# Editing a minibinder against a SnoaL-like protein

The target is a SnoaL-like protein from Actinomycetes.

Target sequence: MTSTVADLMRRNLLDVFNETDPDRRAAAIAEVYAEDVVWHEADRLIHGSQELAARAAELRATTADWTFRPAGPVSALDDLGHLAFAFGPADQPNLSTGMDIARCKDGVIVELYTFVNAPS

Starting binder sequence: SEEEERKEEKKVLQFFLEILKKILKLKRQIKSGEVKDPKEIEKHKKEIMDFTQKAKSKKSPKYHEDFDELHKFAEEVN

Structure prediction before any mutation:
């Protein structure tokens, strides 16, 4: 079964960047992204699903009690998806906000673009 | 109609991607030192913010909150 763009947007946020178990996260990464995915994260480029996995693990280690939450519906049409999100601890869930935009092909994300506002 | 709504949604997503790409490019140019002059940085930010407002004005109000977020992202580039 091929994942829809909407499914990929939700899984990217919830099954990868919110997943604390490294084995479940690795399994989700293999299903969500092309092996050669390009991720435009703020002011740097991350090449490939292995480097994306390393960055996700780093985020979990440095913001362990923070979670990403959807801040609106997924917009998905043809090969493009958009999902606004909040990022913060349980008592300040909207401390940071941002959005993901992805281009998908053959049931996986091939390009990901992320912007996150810094917490004030 | 549903077809017209889907066409609008596609154009909106393309605008969001284009705007976000511009924002991320400027951030990388500032970090690398390719753009250093504060006046030039503010000029680039204004161009992105104006493009975002122009795109927003062509689209239904249900997308305006996301355009406003992108406008804010551009304003906060430093």
């Amino acid at each position: 079964m091929t994942s829809t763009v909407a499914d990929l947007m939700r899984r990217n946020l919830l099954d990868v960047f919110n997943e604390t178990d490294p084995d479940r996260r690795a399994a989700a990464i293999a299903e969500v992204y092309a092996e050669d995915v390009v991720w435009h994260e703020a002011d740097r480029l991350i090449h490939g699903s292995q480097e994306l996995a390393a960055r996700a693990a780093e985020l979990r280690a440095t913001t362990a009690d923070w979670t990403f939450r959807p801040a609106g519906p997924v917009s998905a049409l043809d090969d493009l998806g958009h999902l606004a999100f909040a990022f913060g601890p349980a008592d300040q869930p909207n401390l940071s906000t941002g959005m993901d935009i992805a281009r998908c092909k053959d049931g996986v994300i091939v390009e990901l673009y992320t912007f996150v506002n810094a917490p004030s | 109609s549903e077809e017209e709504e889907r066409k609008e949604e596609k154009k909106v997503l393309q605008f969001f991607l284009e705007i976000l790409k511009k924002i991320l490019k400027l951030k990388r140019q500032i970090k690398s030192g390719e753009v250093k002059d504060p006046k030039e940085i503010e000029k680039h930010k204004k161009e992105i913010m104006d493009f975002t407002q122009k795109a927003k004005s062509k689209k239904s109000p249900k997308y305006h909150e996301d355009f406003d977020e992108l406008h804010k992202f551009a304003e906060e580039v430093n």

All structures and outcomes here are computed predictions, and none has been tested by experiment.

## Variant 1

With the starting binder as the reference, what does D to V at position 66 do?

Result: Predicted binding is much weaker, so the reference stays. The binder's D66, on helix 3, rests against target H82. With valine there, the binder has no reliable modelled placement on the target. Aspartate's charge or shape may suit the histidine in a way that a branched, nonpolar side chain cannot.

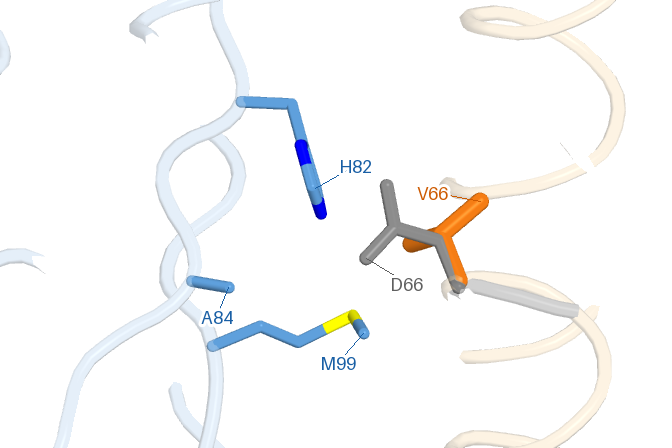
D to V at position 66, laid onto the reference pose near target H82, A84 and M99, with the old side chain gray, the new one orange and target residues blue. Here and below, any dashes link polar atoms that lie close in one sampled model; some don't hold up in repeat predictions, and the text doesn't count them.

## Variant 2

How does F to E at position 73 fare?

Result: The edit is expected to hurt badly and is dropped. Binder F73, on helix 3, lies against target G98, M99, F115 and N117, whereas the glutamate variant cannot be placed with confidence. A charge is probably a poor substitute for a ring that covers methionine and phenylalanine.

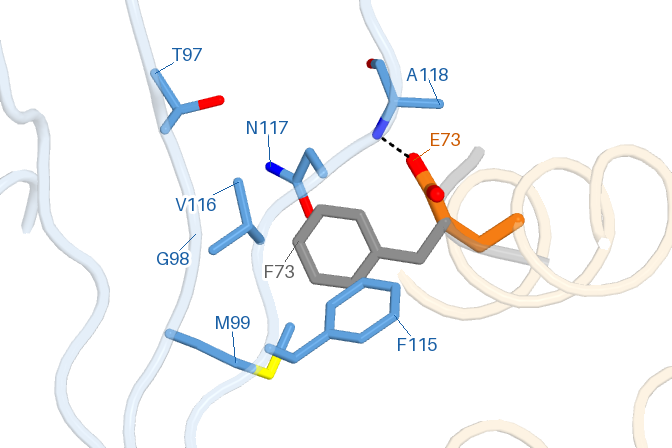
F to E at position 73, with target G98, M99, F115 and N117 among the residues shown.

## Variant 3

What follows from L to D at position 20?

Result: This variant ranks far lower, leaving the reference in place. On helix 1, binder L20 meets a hydrophobic patch formed by target I101, Y113 and F115. Aspartate leaves the binding arrangement uncertain, plausibly because burying it here would strip water from its charge without offering a partner.

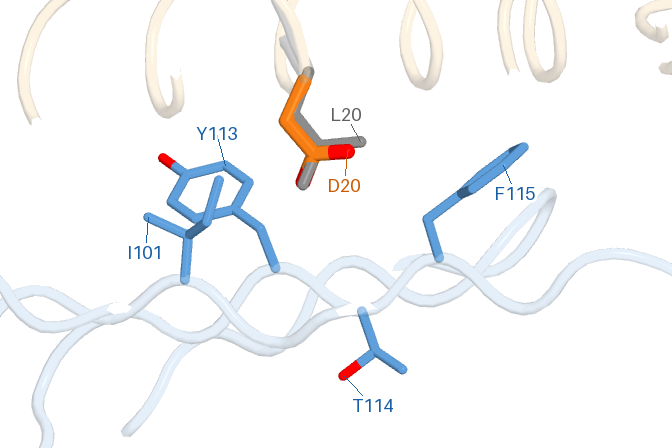
L to D at position 20, beside target I101, Y113 and F115.

## Variant 4

What is the effect of R to K at position 28?

Result: Predicted binding is about the same, and arginine stays. Binder R28, on helix 1, touches target D43, while lysine finds no consistent partner. Elsewhere, binder E69 gains hydrogen bonds to target N117, and binder K72 settles against that same residue. Either the arginine contact matters little or these gains offset its loss.

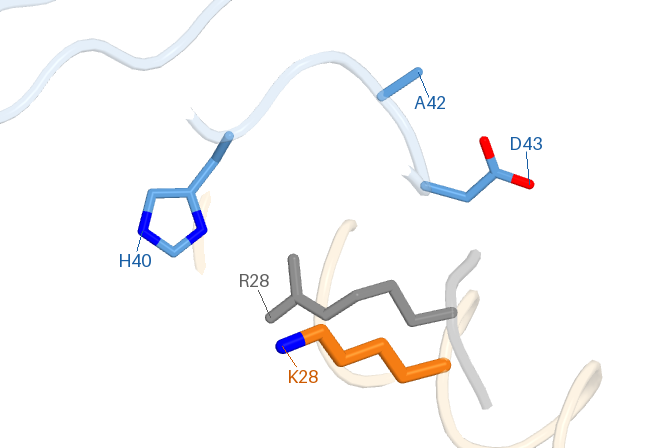
R to K at position 28, near target H40, A42 and D43.

## Variant 5

How does D to H at position 66 compare with the reference?

Result: The predicted effect is strongly negative, so the edit is discarded. The reference holds D66 against target H82, but this variant yields no dependable pose. Histidine is polar, yet larger and usually uncharged, which suggests that polarity alone cannot replace aspartate.

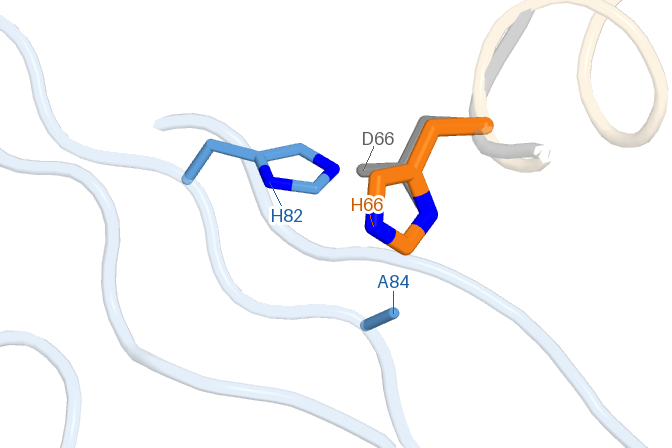
D to H at position 66, laid onto the reference pose beside target H82 and A84.

## Variant 6

What happens with D to L at position 66?

Result: Leucine is predicted to weaken binding greatly, and D66 remains. Once more, replacing the side chain that meets target H82 leaves the complex poorly defined. Valine, histidine and leucine differ in shape but all remove a negative charge, so a short acidic residue seems to be what this position needs.

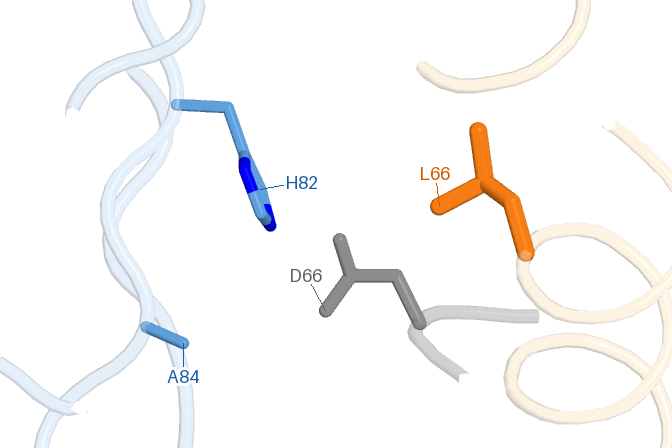
D to L at position 66, with target H82 and A84.

## Variant 7

Where does L to Y at position 24 rank?

Result: It ranks higher and becomes the reference. Binder L24, on helix 1, contacts target H40, A42 and Y113. Tyrosine keeps those contacts and adds hydrogen bonds to the target backbone at A42 and T114. Its ring probably preserves the packing while its hydroxyl supplies bonding that leucine's side chain cannot. Binder F16 also reaches target I101, and binder E69 gains hydrogen bonds to target N117.

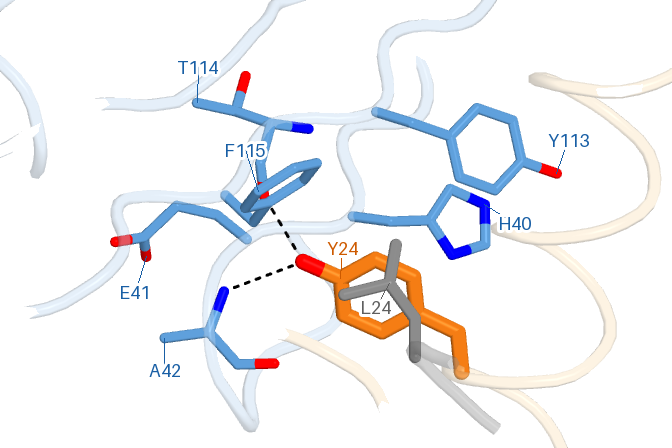
L to Y at position 24, among target H40, A42, Y113 and T114.

## Variant 8

With Y24 carried forward, what does F to H at position 16 do?

Result: Predicted binding is far weaker, and phenylalanine is retained. Binder F16, on helix 1, sits against target H82 and I101, but histidine only grazes I101. Binder E69 also loses contact with target F115. The smaller, more polar ring appears to cover this partly hydrophobic spot poorly.

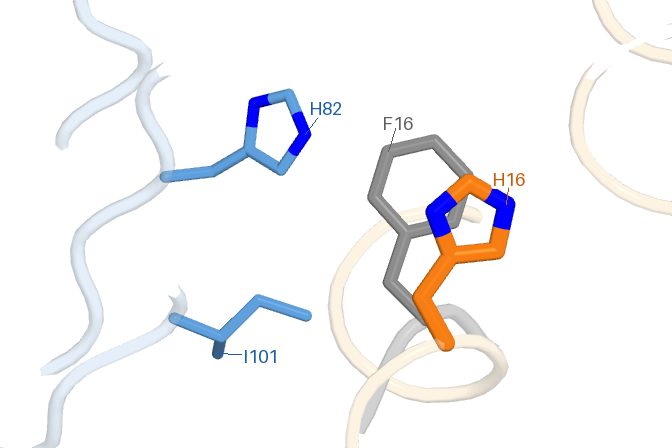
F to H at position 16, next to target H82 and I101.

## Variant 9

What comes of E to N at position 69?

Result: The edit is expected to hurt and is not kept. Binder E69, on helix 3, hydrogen bonds to target T97 and N117 and touches F115. Asparagine still meets F115 and N117 but loses the bond to T97 and a backbone hydrogen bond with N117. Its shorter reach or missing charge may be responsible. New contacts from binder L13 to target L77 and binder F16 to target M99 do not make up the difference.

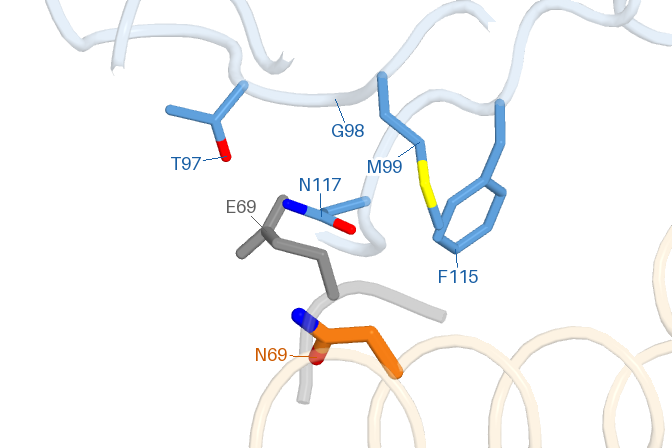
E to N at position 69, near target T97, F115 and N117.

## Variant 10

How does E to L at position 9 fare?

Result: The predicted effect is positive, making this variant the reference. Binder E9, on helix 1, hydrogen bonds to target S75, whereas leucine leans on target L77. Pairing two nonpolar side chains seems to be worth more than that polar bond, even though binder L13 also loses contact with target S75.

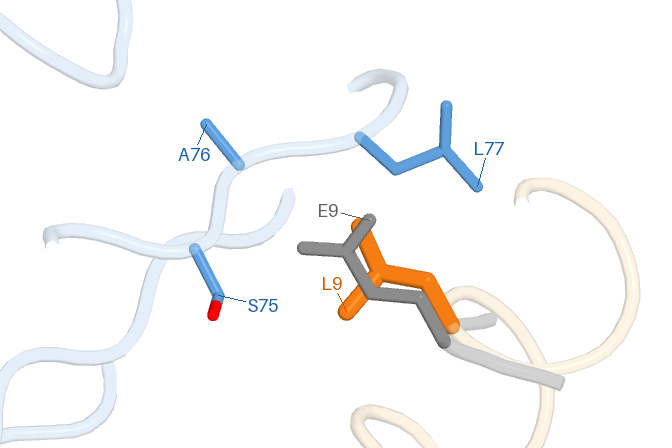
E to L at position 9, alongside target S75, A76 and L77.

## Variant 11

Now that the reference carries L9 and Y24, what does L to A at position 9 do?

Result: Alanine is predicted to weaken binding, so leucine stays. Both touch target L77, but a lone methyl group presumably covers less of it. Elsewhere, binder L13 regains target S75, while binder D66 loses target H82.

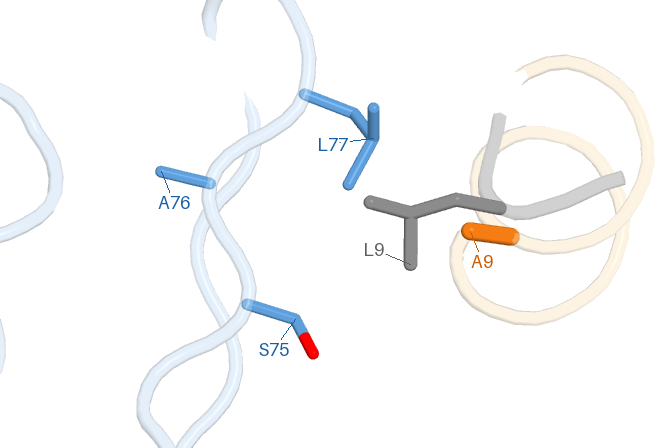
L to A at position 9, with target S75, A76 and L77.

## Variant 12

What about L to F at position 9?

Result: The variant ranks much lower and is set aside. Phenylalanine extends the contact from target L77 to S75 and A76. However, binder K31 loses its hydrogen bond to the backbone of target D43, and binder D66 parts from target H82. The bulky ring may shift the whole binder, so that broader local contact costs fit elsewhere.

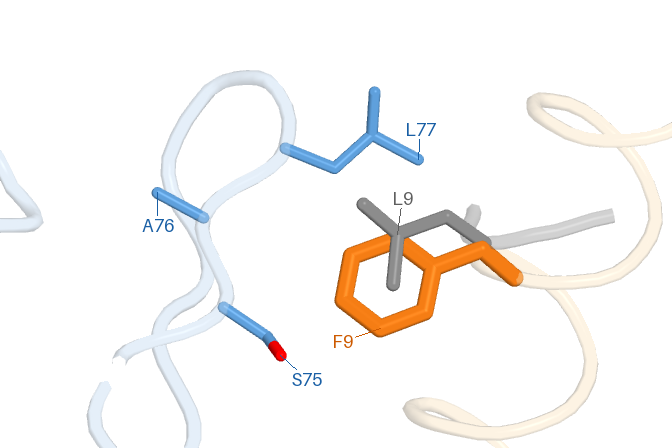
L to F at position 9, beside target S75, A76 and L77.

## Variant 13

What is the effect of L to A at position 20?

Result: Predicted binding is stronger, and this variant becomes the reference. Alanine gives up leucine's contact with target I101 but keeps Y113 and F115. Binder I23 and Y24 now reach target F115, and binder L13 trades target H82 for S75. Binder D66 loses target M99, and binder E69 loses its bond to target T97, so that bond appears dispensable here. A small side chain may let its neighbours settle closer, while avoiding the buried charge that aspartate would bring.

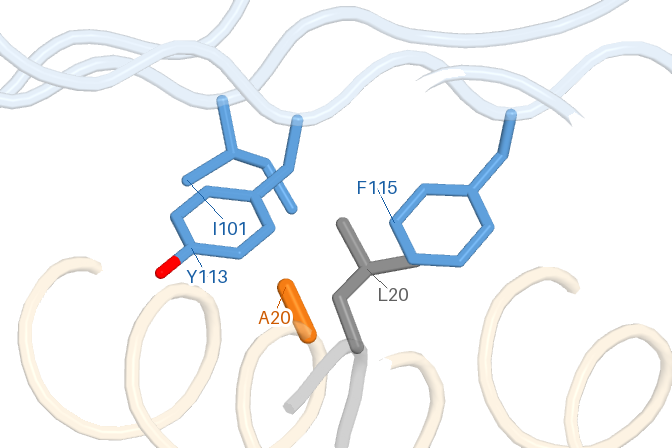
L to A at position 20, facing target I101, Y113 and F115.

## Variant 14

With L9, A20 and Y24 in the reference, how does F to L at position 16 compare?

Result: It ranks about level, and F16 stays. Leucine keeps the contact with target H82 but not I101. Binder L13 gains target G81, binder K21 forms a salt bridge with target E111, and binder E69 loses a hydrogen bond to target N117. Set beside the histidine variant, this suggests that hydrophobic character matters more here than a ring.

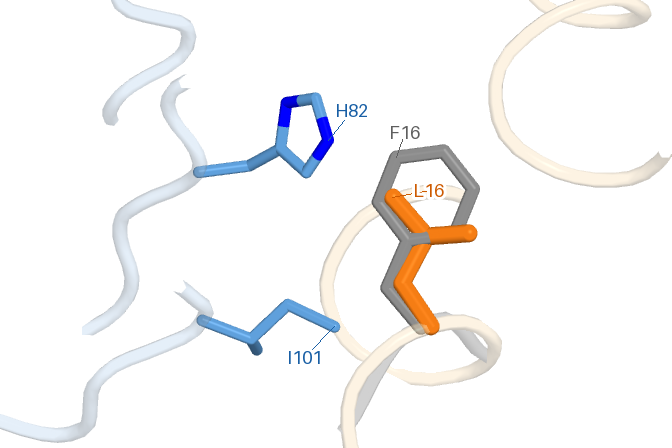
F to L at position 16, near target H82 and I101.

## Variant 15

What happens with R to Q at position 6?

Result: The predicted effect is roughly neutral, and the reference holds. Binder R6, early in helix 1, only brushes target L77. Glutamine makes fuller contact with it, but this peripheral position seems to contribute little.

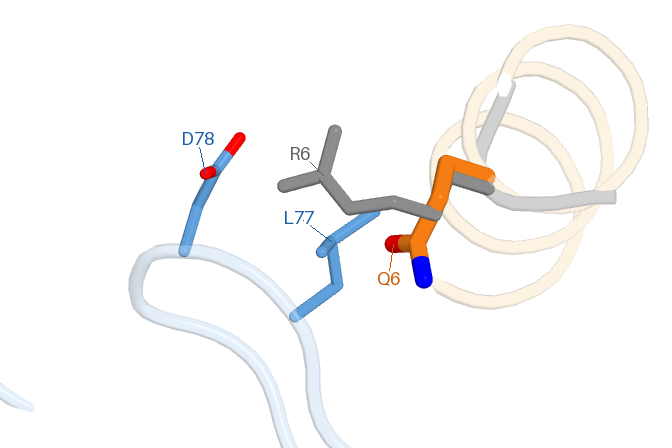
R to Q at position 6, by target L77 and D78.

## Variant 16

Where does L to I at position 17 rank?

Result: It ranks about the same and is not carried forward. Binder L17, on helix 1, contacts target I101 and Y113, and isoleucine adds L80 and R103. The two side chains match in size and are both nonpolar, so they probably fill the space comparably despite their different branching.

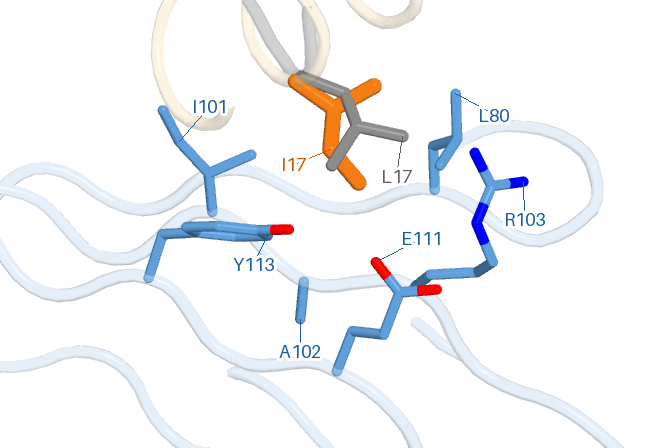
L to I at position 17, among target L80, I101, R103 and Y113.

## Variant 17

What does K to E at position 27 do?

Result: Predicted binding hardly changes, and lysine is retained. Binder K27, on helix 1, hydrogen bonds to the backbone of target A42, which glutamate scarcely reaches. Binder Y24 also loses target Y113, and binder K31 loses its bond to the backbone of target D43. The contacts do not explain why these losses are tolerated.

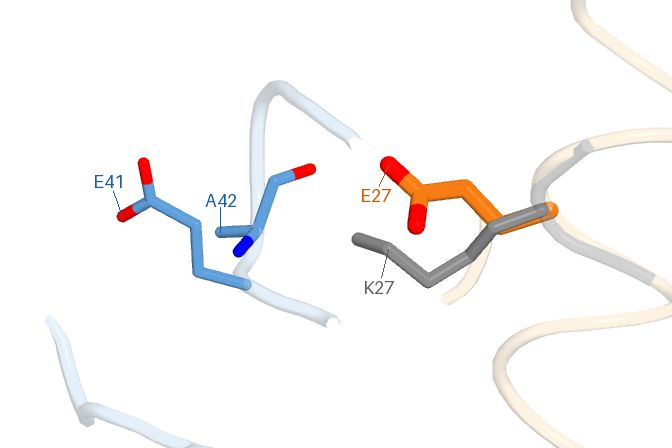
K to E at position 27, next to target E41 and A42.

## Variant 18

How does R to Y at position 6 fare?

Result: The edit is expected to make little difference, so the reference stands. Tyrosine lies against target L77, where arginine makes only glancing contact. As with glutamine, the added contact brings no clear predicted gain, suggesting that this position accepts varied chemistry.

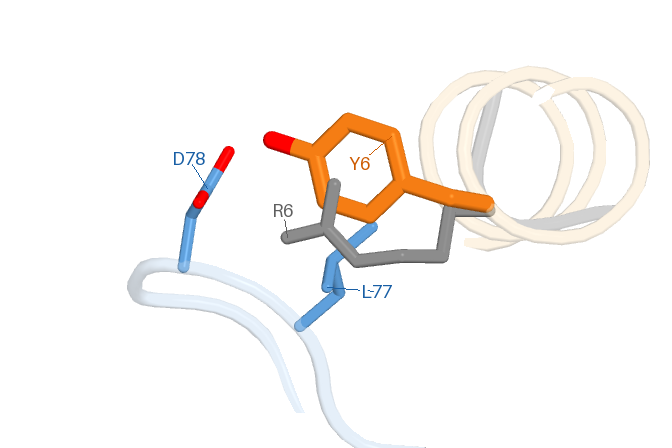
R to Y at position 6, with target L77 and D78.

## What this target wants from a binder

The best design overall is variant 13, which combines E to L at position 9, L to A at position 20 and L to Y at position 24. It ranks far higher than the start, and its interface is predicted with confidence.

Final binder sequence: SEEEERKELKKVLQFFLEIAKKIYKLKRQIKSGEVKDPKEIEKHKKEIMDFTQKAKSKKSPKYHEDFDELHKFAEEVN

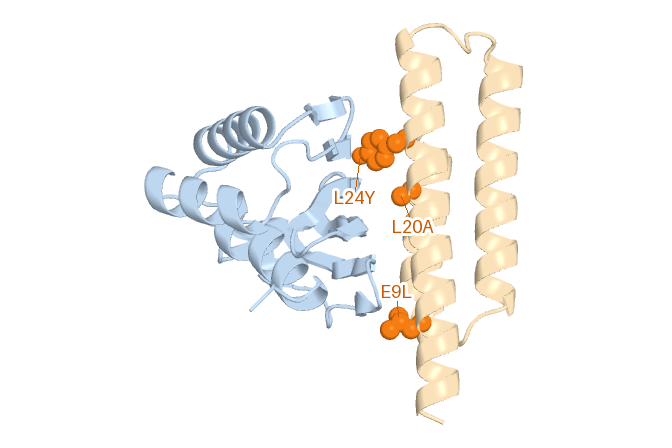
The whole final complex, with the target pale blue, the binder pale orange and side chains that differ from the start as orange spheres.

The predictions favor a largely nonpolar face on helix 1, sized to fit the target's strands. At binder position 9, leucine suits target L77 better than glutamate, alanine or phenylalanine does. Position 16 takes phenylalanine or leucine near target H82, and position 17 takes leucine or isoleucine against target I101 and Y113. Alanine is preferred at position 20, over target Y113 and F115, and tyrosine at position 24, where it bonds to the target backbone. Binder L13 and the salt bridge from binder K10 to target D78 also belong to this face, though neither position is varied.

On helix 3, the predictions favor aspartate at position 66 beside target H82, glutamate over asparagine at position 69 near target N117, and phenylalanine at position 73 against target F115. They argue against acidic residues at positions 20 and 73, histidine at position 16, a bulky ring at position 9 and any of the tested replacements for D66. Positions 6, 27 and 28 tolerate the edits tried, with little change in predicted binding.